# Nanobody design against an ArnR1-like winged helix-turn-helix protein

The target is an ArnR1-like winged helix-turn-helix domain-containing protein from the PVC group of bacteria, and the sequence may cover just one domain. The site combines its N-terminal stretch, helical surfaces and an intervening loop.

Target sequence: MKKATTKDELFLIKLYELAVAKGGPEEEIDRYVIGRAIGQNNHGIDTIIKHLAQANFIKKCSDNCIYLTPHGIKLVEYLREERG

Starting nanobody: QVQLVESGGGLVQAGGSLRLSCAASGSFDFIILEGWYRQAPGKQRELVATITILGRIDYADSVKGRFTISRDNAKNTVYLQMNSLKPEDTAVYYCRHIVLIGLEEYDYWGQGTQVTVSS

A model of the two together, with the target as the first chain:
């Protein structure tokens, strides 16, 4: 049976993957690069980012850039192990 | 520290329903995962249902369509609604929480509540 995965979860995992590929899980990534990678338009990405930032899993930096907080990194690492 | 208290178990006839509750108290930054597991006599503990903080819900195949996991964040309580109960659902049901305190993960289990389904 296929496992249900939310848009917030997909976004956060993709952010982690791109950050690690760039140099580590704390690296800053353009939010719309993530959106294109998971098939979300700009409005969908802004909604996801609002939710994740309110929960303190990500923070915004310069225009369009975001990064994982320490809580966000721990959450993603847990979620990736469960998928594993 | 976190404490989990289950309630709602009991004896019910096949085809009946029960609603389990698990109330969490204590200090934590957030709950990553809340879940229900069960253990029948002579068997290993098995996953029944889980829900993550990002809203992903997973069920064991044996309970899909009959059981529903939900939570009430205002009460720090997770529920398991068990419908169409069968004798093979008889087990001790355990609540599980995975929480984050600081940057450390902690795995908490309740004491268990007996569910007995008679034919």
């Amino acid at each position: 049976m296929k496992k249900a995965t939310t848009k917030d979860e997909l976004f956060l995992i993709k952010l982690y993957e791109l950050a690690v590929a760039k140099g580590g899980p704390e690296e800053e990534i353009d939010r719309y690069v993530i959106g294109r990678a998971i098939g979300q338009n700009n409005h969908g990405i802004d909604t996801i980012i609002k939710h994740l930032a309110q929960a303190n899993f990500i923070k915004k930096c310069s225009d369009n850039c975001i990064y994982l907080t320490p809580h966000g990194i721990k959450l993603v690492e847990y979620l990736r192990e469960e998928r594993g | 520290q976190v404490q989990l208290v289950e309630s709602g178990g009991g004896l019910v006839q096949a085809g009946g329903s029960l609603r389990l509750s698990c109330a969490a108290s204590g200090s934590f930054d957030f709950i990553i995962l809340e879940g229900w597991y069960r253990q029948a006599p002579g068997k290993q503990r098995e996953l029944v249902a889980t829900i993550t903080i990002l809203g992903r819900i997973d069920y064991a195949d044996s309970v899909k369509g009959r059981f529903t996991i939900s939570r009430d964040n205002a009460k720090n309580t997770v529920y398991l609604q068990m419908n169409s109960l069968k004798p093979e659902d008889t087990a001790v049901y355990y609540c599980r929480h995975i929480v984050l305190i600081g940057l450390e993960e902690y795995d908490y289990w309740g004491q268990g509540t007996q569910v007995t389904v008679s034919s």

Every structure and binding effect described here is computed, not measured. Each mutant is built on and compared with the reference, meaning the best design so far. Replacements are always in the binder, and numbering runs sequentially along each chain.

## F30H and I98V

In CDR1, Phe30 rests against the target's Phe57 and His71, while Ile98 in CDR3 meets target Tyr78. The modelled interface improves greatly, and this mutant becomes the reference. Both positions keep their partners, and His30 adds packing and a backbone hydrogen bond with target Ala55. A ring that can also hydrogen-bond plausibly helps, though the two replacements are not tested separately.

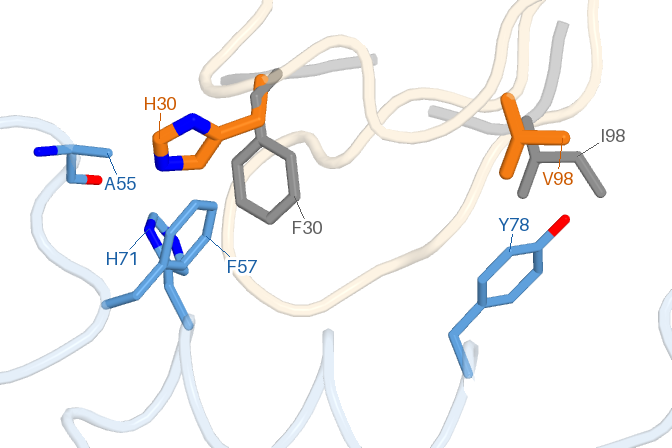
F30H and I98V, with old side chains gray, new ones orange, and target Ala55, Phe57, His71 and Tyr78 blue. Dashes in these pictures mark polar contacts in a single prediction; the description keeps to bonds found in a majority of the models.

## L33Y and D58N

Leu33 in CDR1 lies against target Tyr78, and Asp58 in CDR2 grazes target Met1. The predicted effect is negative, so the reference stands. Tyr33 still meets Tyr78 and Asn58 brushes target Lys2, leaving the decline unexplained by contacts.

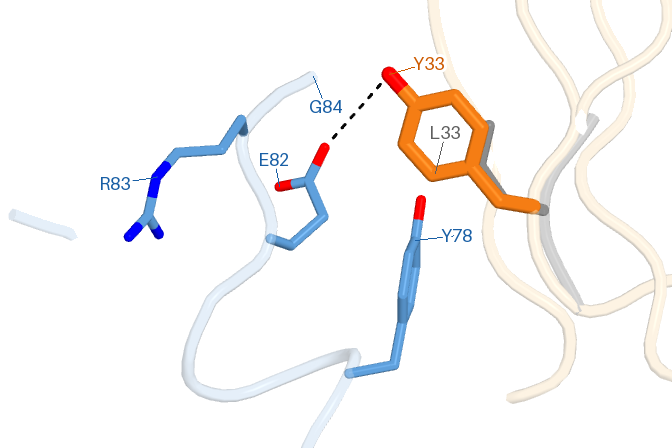
L33Y beside target Tyr78, Glu82 and Arg83.

## R56S and L100E

Arg56 in CDR2 touches the target's Lys2 and Glu9, hydrogen-bonds to its Lys3 backbone and sits near its like-charged Arg83. Leu100 in CDR3 contacts target Lys74. The modelled interface is about as good as before, and neither replacement is kept. Ser56 makes little contact, while Glu100 hydrogen-bonds to target His71. Binder Gly102 loses its bond to His71 and binder Glu105 its salt bridge to Lys74, so gains and losses may cancel.

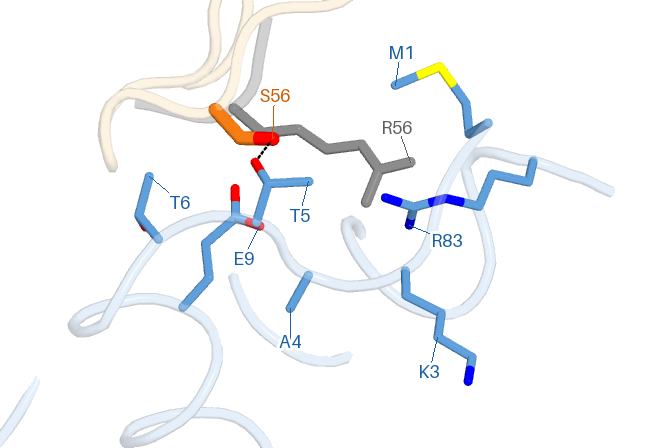
R56S with target Lys3, Thr5, Thr6, Glu9 and Arg83.

## G55H and R56Y

Gly55 in CDR2 skims target Thr6, next to Arg56 and its contacts along the target's N-terminus. The modelled interface deteriorates sharply, and the mutant is dropped. His55 makes a backbone hydrogen bond to target Thr5, and Tyr56 meets target Glu9 and Arg83 without bonding to Lys3. The turn may need glycine's flexibility or lack room for two rings.

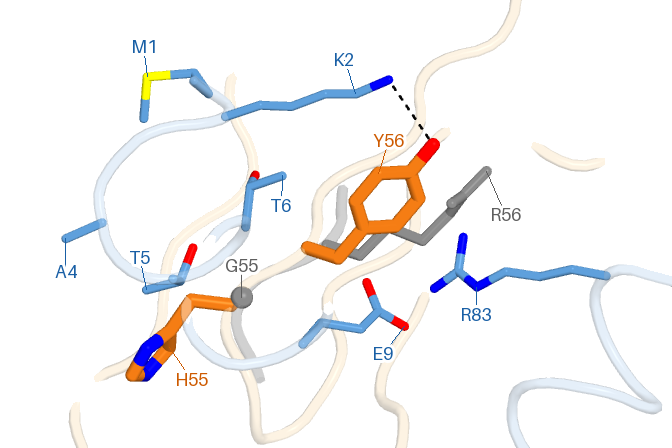
G55H and R56Y near target Thr5, Glu9 and Arg83.

## L33E and E105L

Leu33 and CDR3's Glu105 both touch target Tyr78, and Glu105 also forms a salt bridge with target Lys74. The predicted effect is positive, making this the new reference. Glu33 hydrogen-bonds to Tyr78 and Leu105 lies against it. Serving both the tyrosine's polar and nonpolar character may outweigh the lost salt bridge.

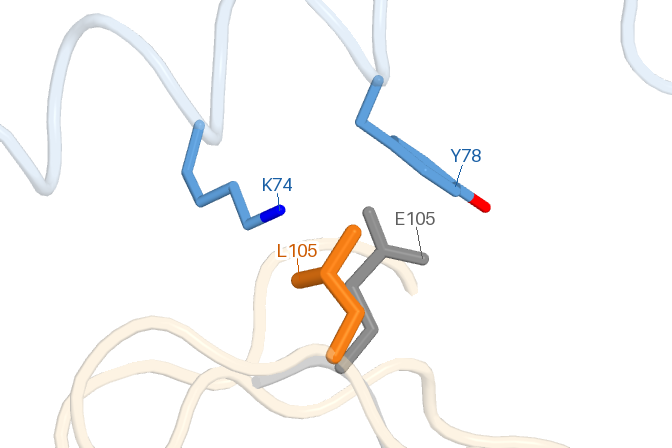
E105L beside target Lys74 and Tyr78.

## D29A and L54Y

Asp29 in CDR1 touches target His71. Leu54 in CDR2 nestles among the target's Asp8, Glu9, Leu12, Leu75 and Leu79, with a backbone hydrogen bond to its Thr6. A strongly negative predicted effect leaves the reference in place. Ala29 has no stable contact, and Tyr54 shifts toward target Leu52 and Phe57, losing the Thr6 bond. The ring may be too large for leucine's niche.

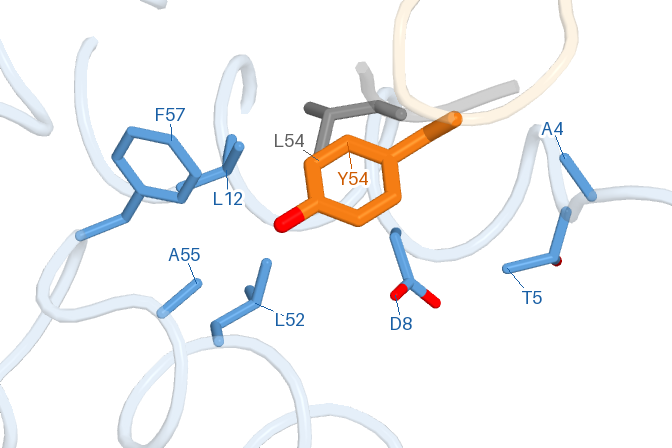
L54Y among target Asp8, Leu12, Leu52 and Phe57.

## L100K and L103Y

In CDR3, Leu100 now contacts target His71 and Lys74, and Leu103 meets target Pro70. The modelled interface deteriorates severely, and both leucines stay. No reliable binding pose emerges, so repulsion between Lys100 and target Lys74, or crowding by Tyr103, is only conjecture.

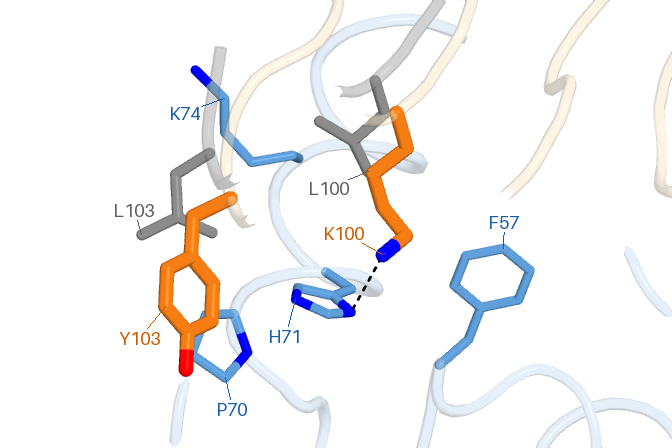
L100K and L103Y near target Pro70, His71 and Lys74.

## E33T and L100Y

Glu33 hydrogen-bonds to target Tyr78, while Leu100 leans on target His71 and Lys74. Here the predicted effect is strongly negative, and the pair is discarded. The binder cannot be placed with confidence. Threonine may be too short to reach Tyr78, or tyrosine too bulky at position 100.

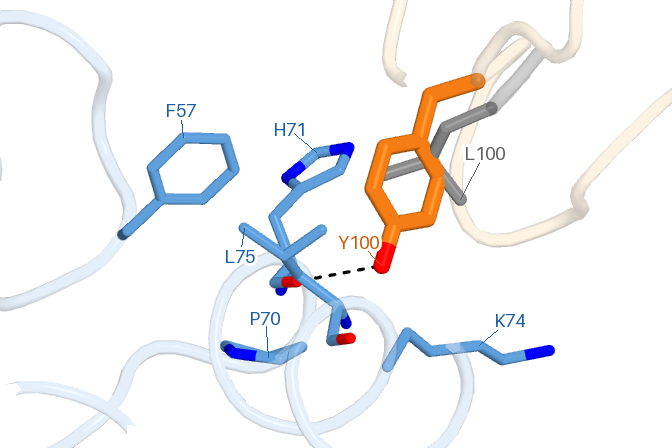
L100Y with target His71, Lys74 and Leu75.

## L54Y and V98F

Leu54 occupies its niche by target Leu12 and Leu75, and Val98 touches target Tyr78. The modelled interface deteriorates greatly, so the reference holds. The pose is too uncertain to read contacts from. A second setback involving Tyr54 casts suspicion on it, although Phe98 adds bulk too.

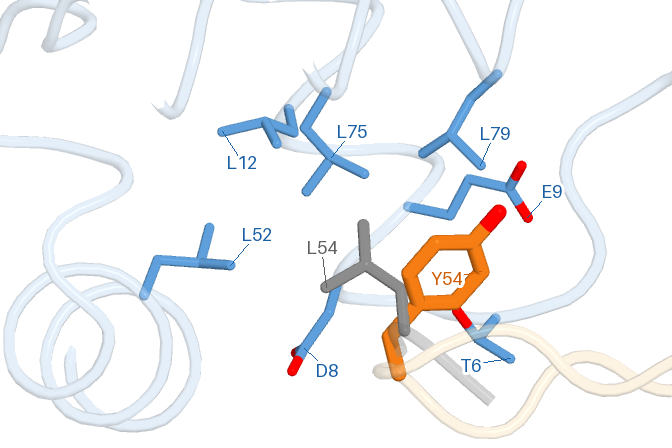
L54Y laid onto the earlier design's pose, among target Thr6, Asp8, Glu9, Leu12 and Leu75.

## E33I and L100P

These replacements remove the Glu33 side chain that bonds to target Tyr78 and the Leu100 side chain beside target His71 and Lys74. The predicted effect is heavily negative, and neither is retained. No dependable pose is found. Isoleucine cannot supply that hydrogen bond, and proline may distort CDR3.

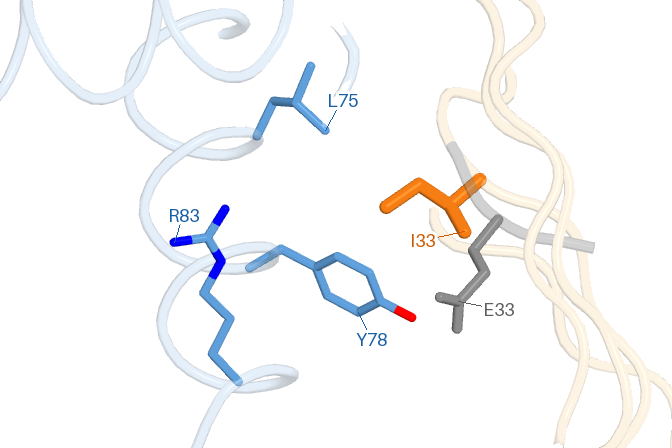
E33I near target Leu75, Tyr78 and Arg83.

## H30N and V98R

His30 bonds to the target's Ala55 backbone and touches its Phe57 and His71, while Val98 meets its Tyr78. The modelled interface deteriorates markedly, and the mutant is set aside. Arg98 gains a hydrogen bond to Tyr78, but Asn30 holds no lasting contact and binder Asp29 leaves His71. Polarity without a ring may be insufficient at position 30.

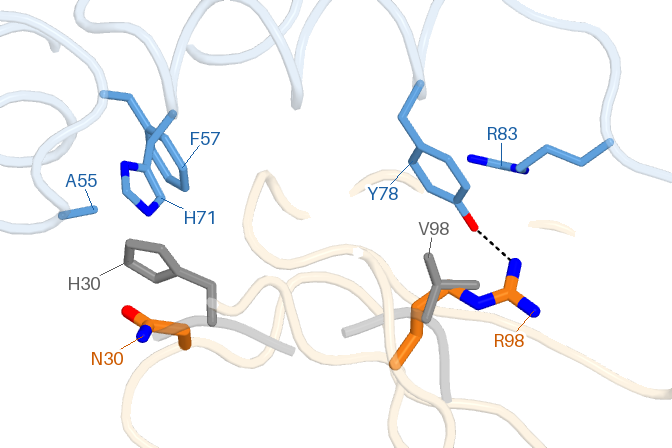
H30N and V98R with target Ala55, Phe57, His71 and Tyr78.

## V98I and L100T

Val98 sits against target Tyr78, and Leu100 against target His71 and Lys74. The predicted effect is roughly neutral, so the reference is unchanged. Ile98 keeps the Tyr78 contact, while Thr100 only brushes His71. A new backbone hydrogen bond from binder Leu103 to Lys74 may compensate.

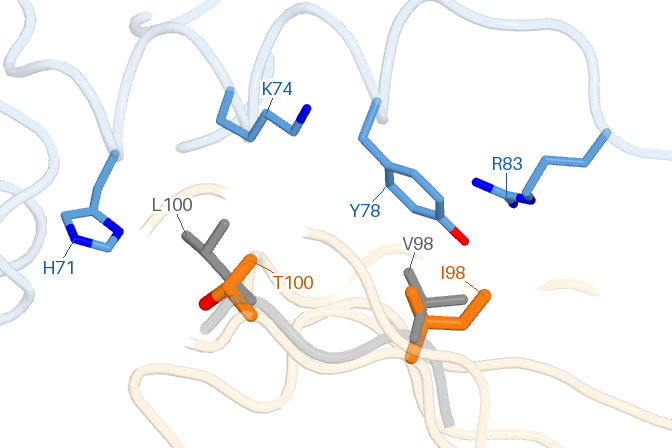
V98I and L100T beside target His71, Lys74 and Tyr78.

## D58I and L100P

Asp58 scarcely reaches target Lys2, whereas Leu100 rests on target His71 and Lys74. The modelled interface deteriorates steeply, and the mutant is not kept. It has no trustworthy pose, like the other Pro100 mutant, which suggests that proline disturbs the loop without clearing Ile58.

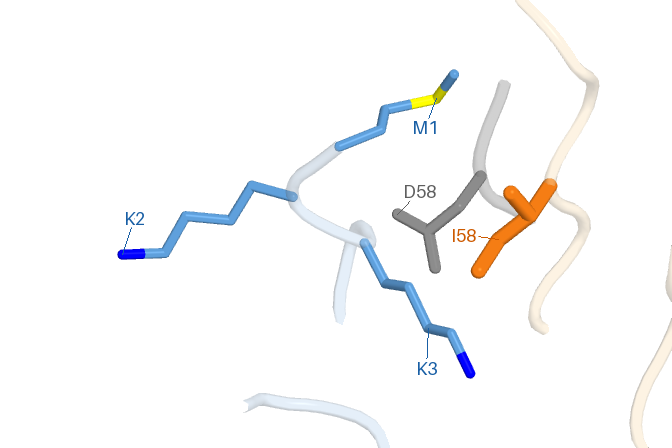
D58I near target Met1, Lys2 and Lys3.

## H30F and G102D

His30 hydrogen-bonds to target Ala55, and the backbone of Gly102 in CDR3 bonds to target His71. The predicted effect is strongly negative, and the reference stays. Phe30 touches target Phe57 and His71 but not Ala55, and Asp102 finds no steady partner. Losing both hydrogen bonds is a plausible cause.

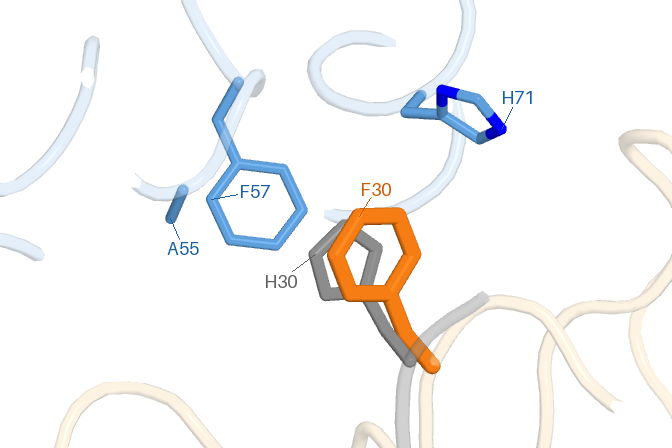
H30F with target Ala55, Phe57 and His71.

## I32F and G102D

Ile32 in CDR1 contacts target Leu75 and Tyr78, and Gly102 makes its backbone bond to target His71. The modelled interface improves, and both replacements enter the reference. Phe32 keeps isoleucine's partners and extends to target Phe57 and Lys74, while binder His30 gains a hydrogen bond to His71. Asp102 again lacks a stable contact, so broader aromatic packing is the likelier explanation, though it is not tested alone.

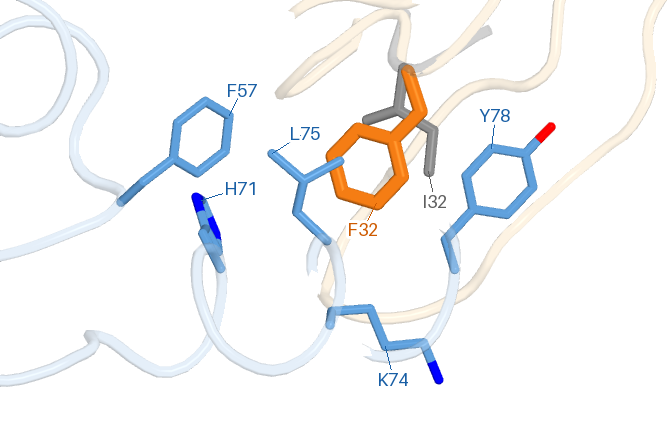
I32F among target Phe57, His71, Lys74, Leu75 and Tyr78.

## D58E and L100T

Asp58 now touches target Lys3 and forms a salt bridge with target Arg83, while Leu100 still meets target His71 and Lys74. The prediction hardly moves, and neither replacement is adopted. Glu58 pairs with target Lys2 instead, Thr100 makes no persistent contact, and binder His30 loses its bond to His71. One salt bridge may substitute for the other.

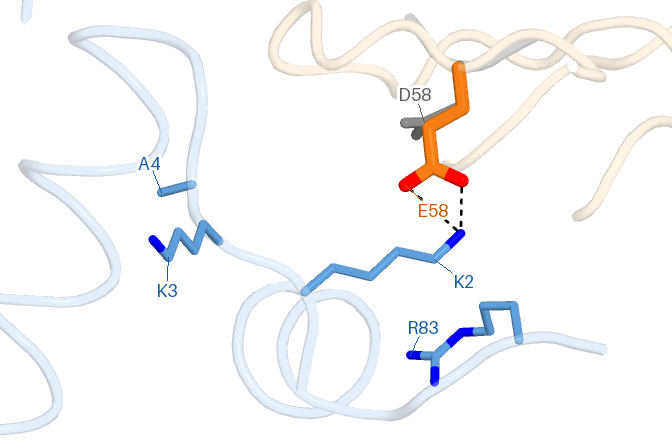
D58E beside target Lys2, Lys3 and Arg83.

## F30H, I32F, L33E, I98V, G102D and E105L together

The best design overall carries these six replacements. Its modelled interface is confidently predicted and greatly improved over the start.

Final nanobody: QVQLVESGGGLVQAGGSLRLSCAASGSFDHIFEEGWYRQAPGKQRELVATITILGRIDYADSVKGRFTISRDNAKNTVYLQMNSLKPEDTAVYYCRHVVLIDLELYDYWGQGTQVTVSS

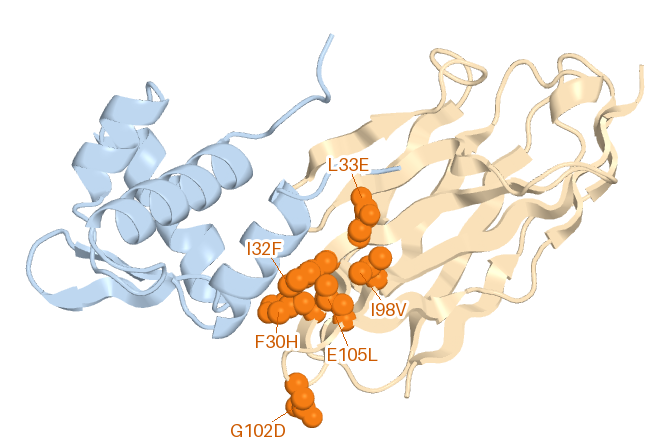
The whole final complex, with the target pale blue, the binder pale orange and side chains that differ from the start as orange spheres.

## What the target wants from a binder

The predictions favor covering the target's Phe57, His71, Leu75 and Tyr78 with packing supported by hydrogen bonds. In CDR1, that means a hydrogen-bonding ring at position 30, an aromatic at 32 and glutamate at 33. Aliphatic CDR3 residues at 98 and 105 complete the surroundings of target Tyr78. Because replacements come in pairs, these individual preferences are inferences.

In CDR2, the models favor keeping Ile53, Leu54 and Gly55, with Leu54 fitting by target Leu75 and bonding through its backbone to target Thr6. Binder positions 56 and 58 appear more forgiving, accepting serine and glutamate respectively. Position 100 accepts leucine, threonine or glutamate, and position 102 accepts aspartate alongside His30 and Phe32.

The binder changes to avoid are those that accompany large predicted losses: tyrosine at 54, rings at 55 and 56 together, asparagine or phenylalanine in place of His30, threonine or isoleucine at 33, phenylalanine or arginine at 98, tyrosine at 103, and proline, lysine or tyrosine at 100.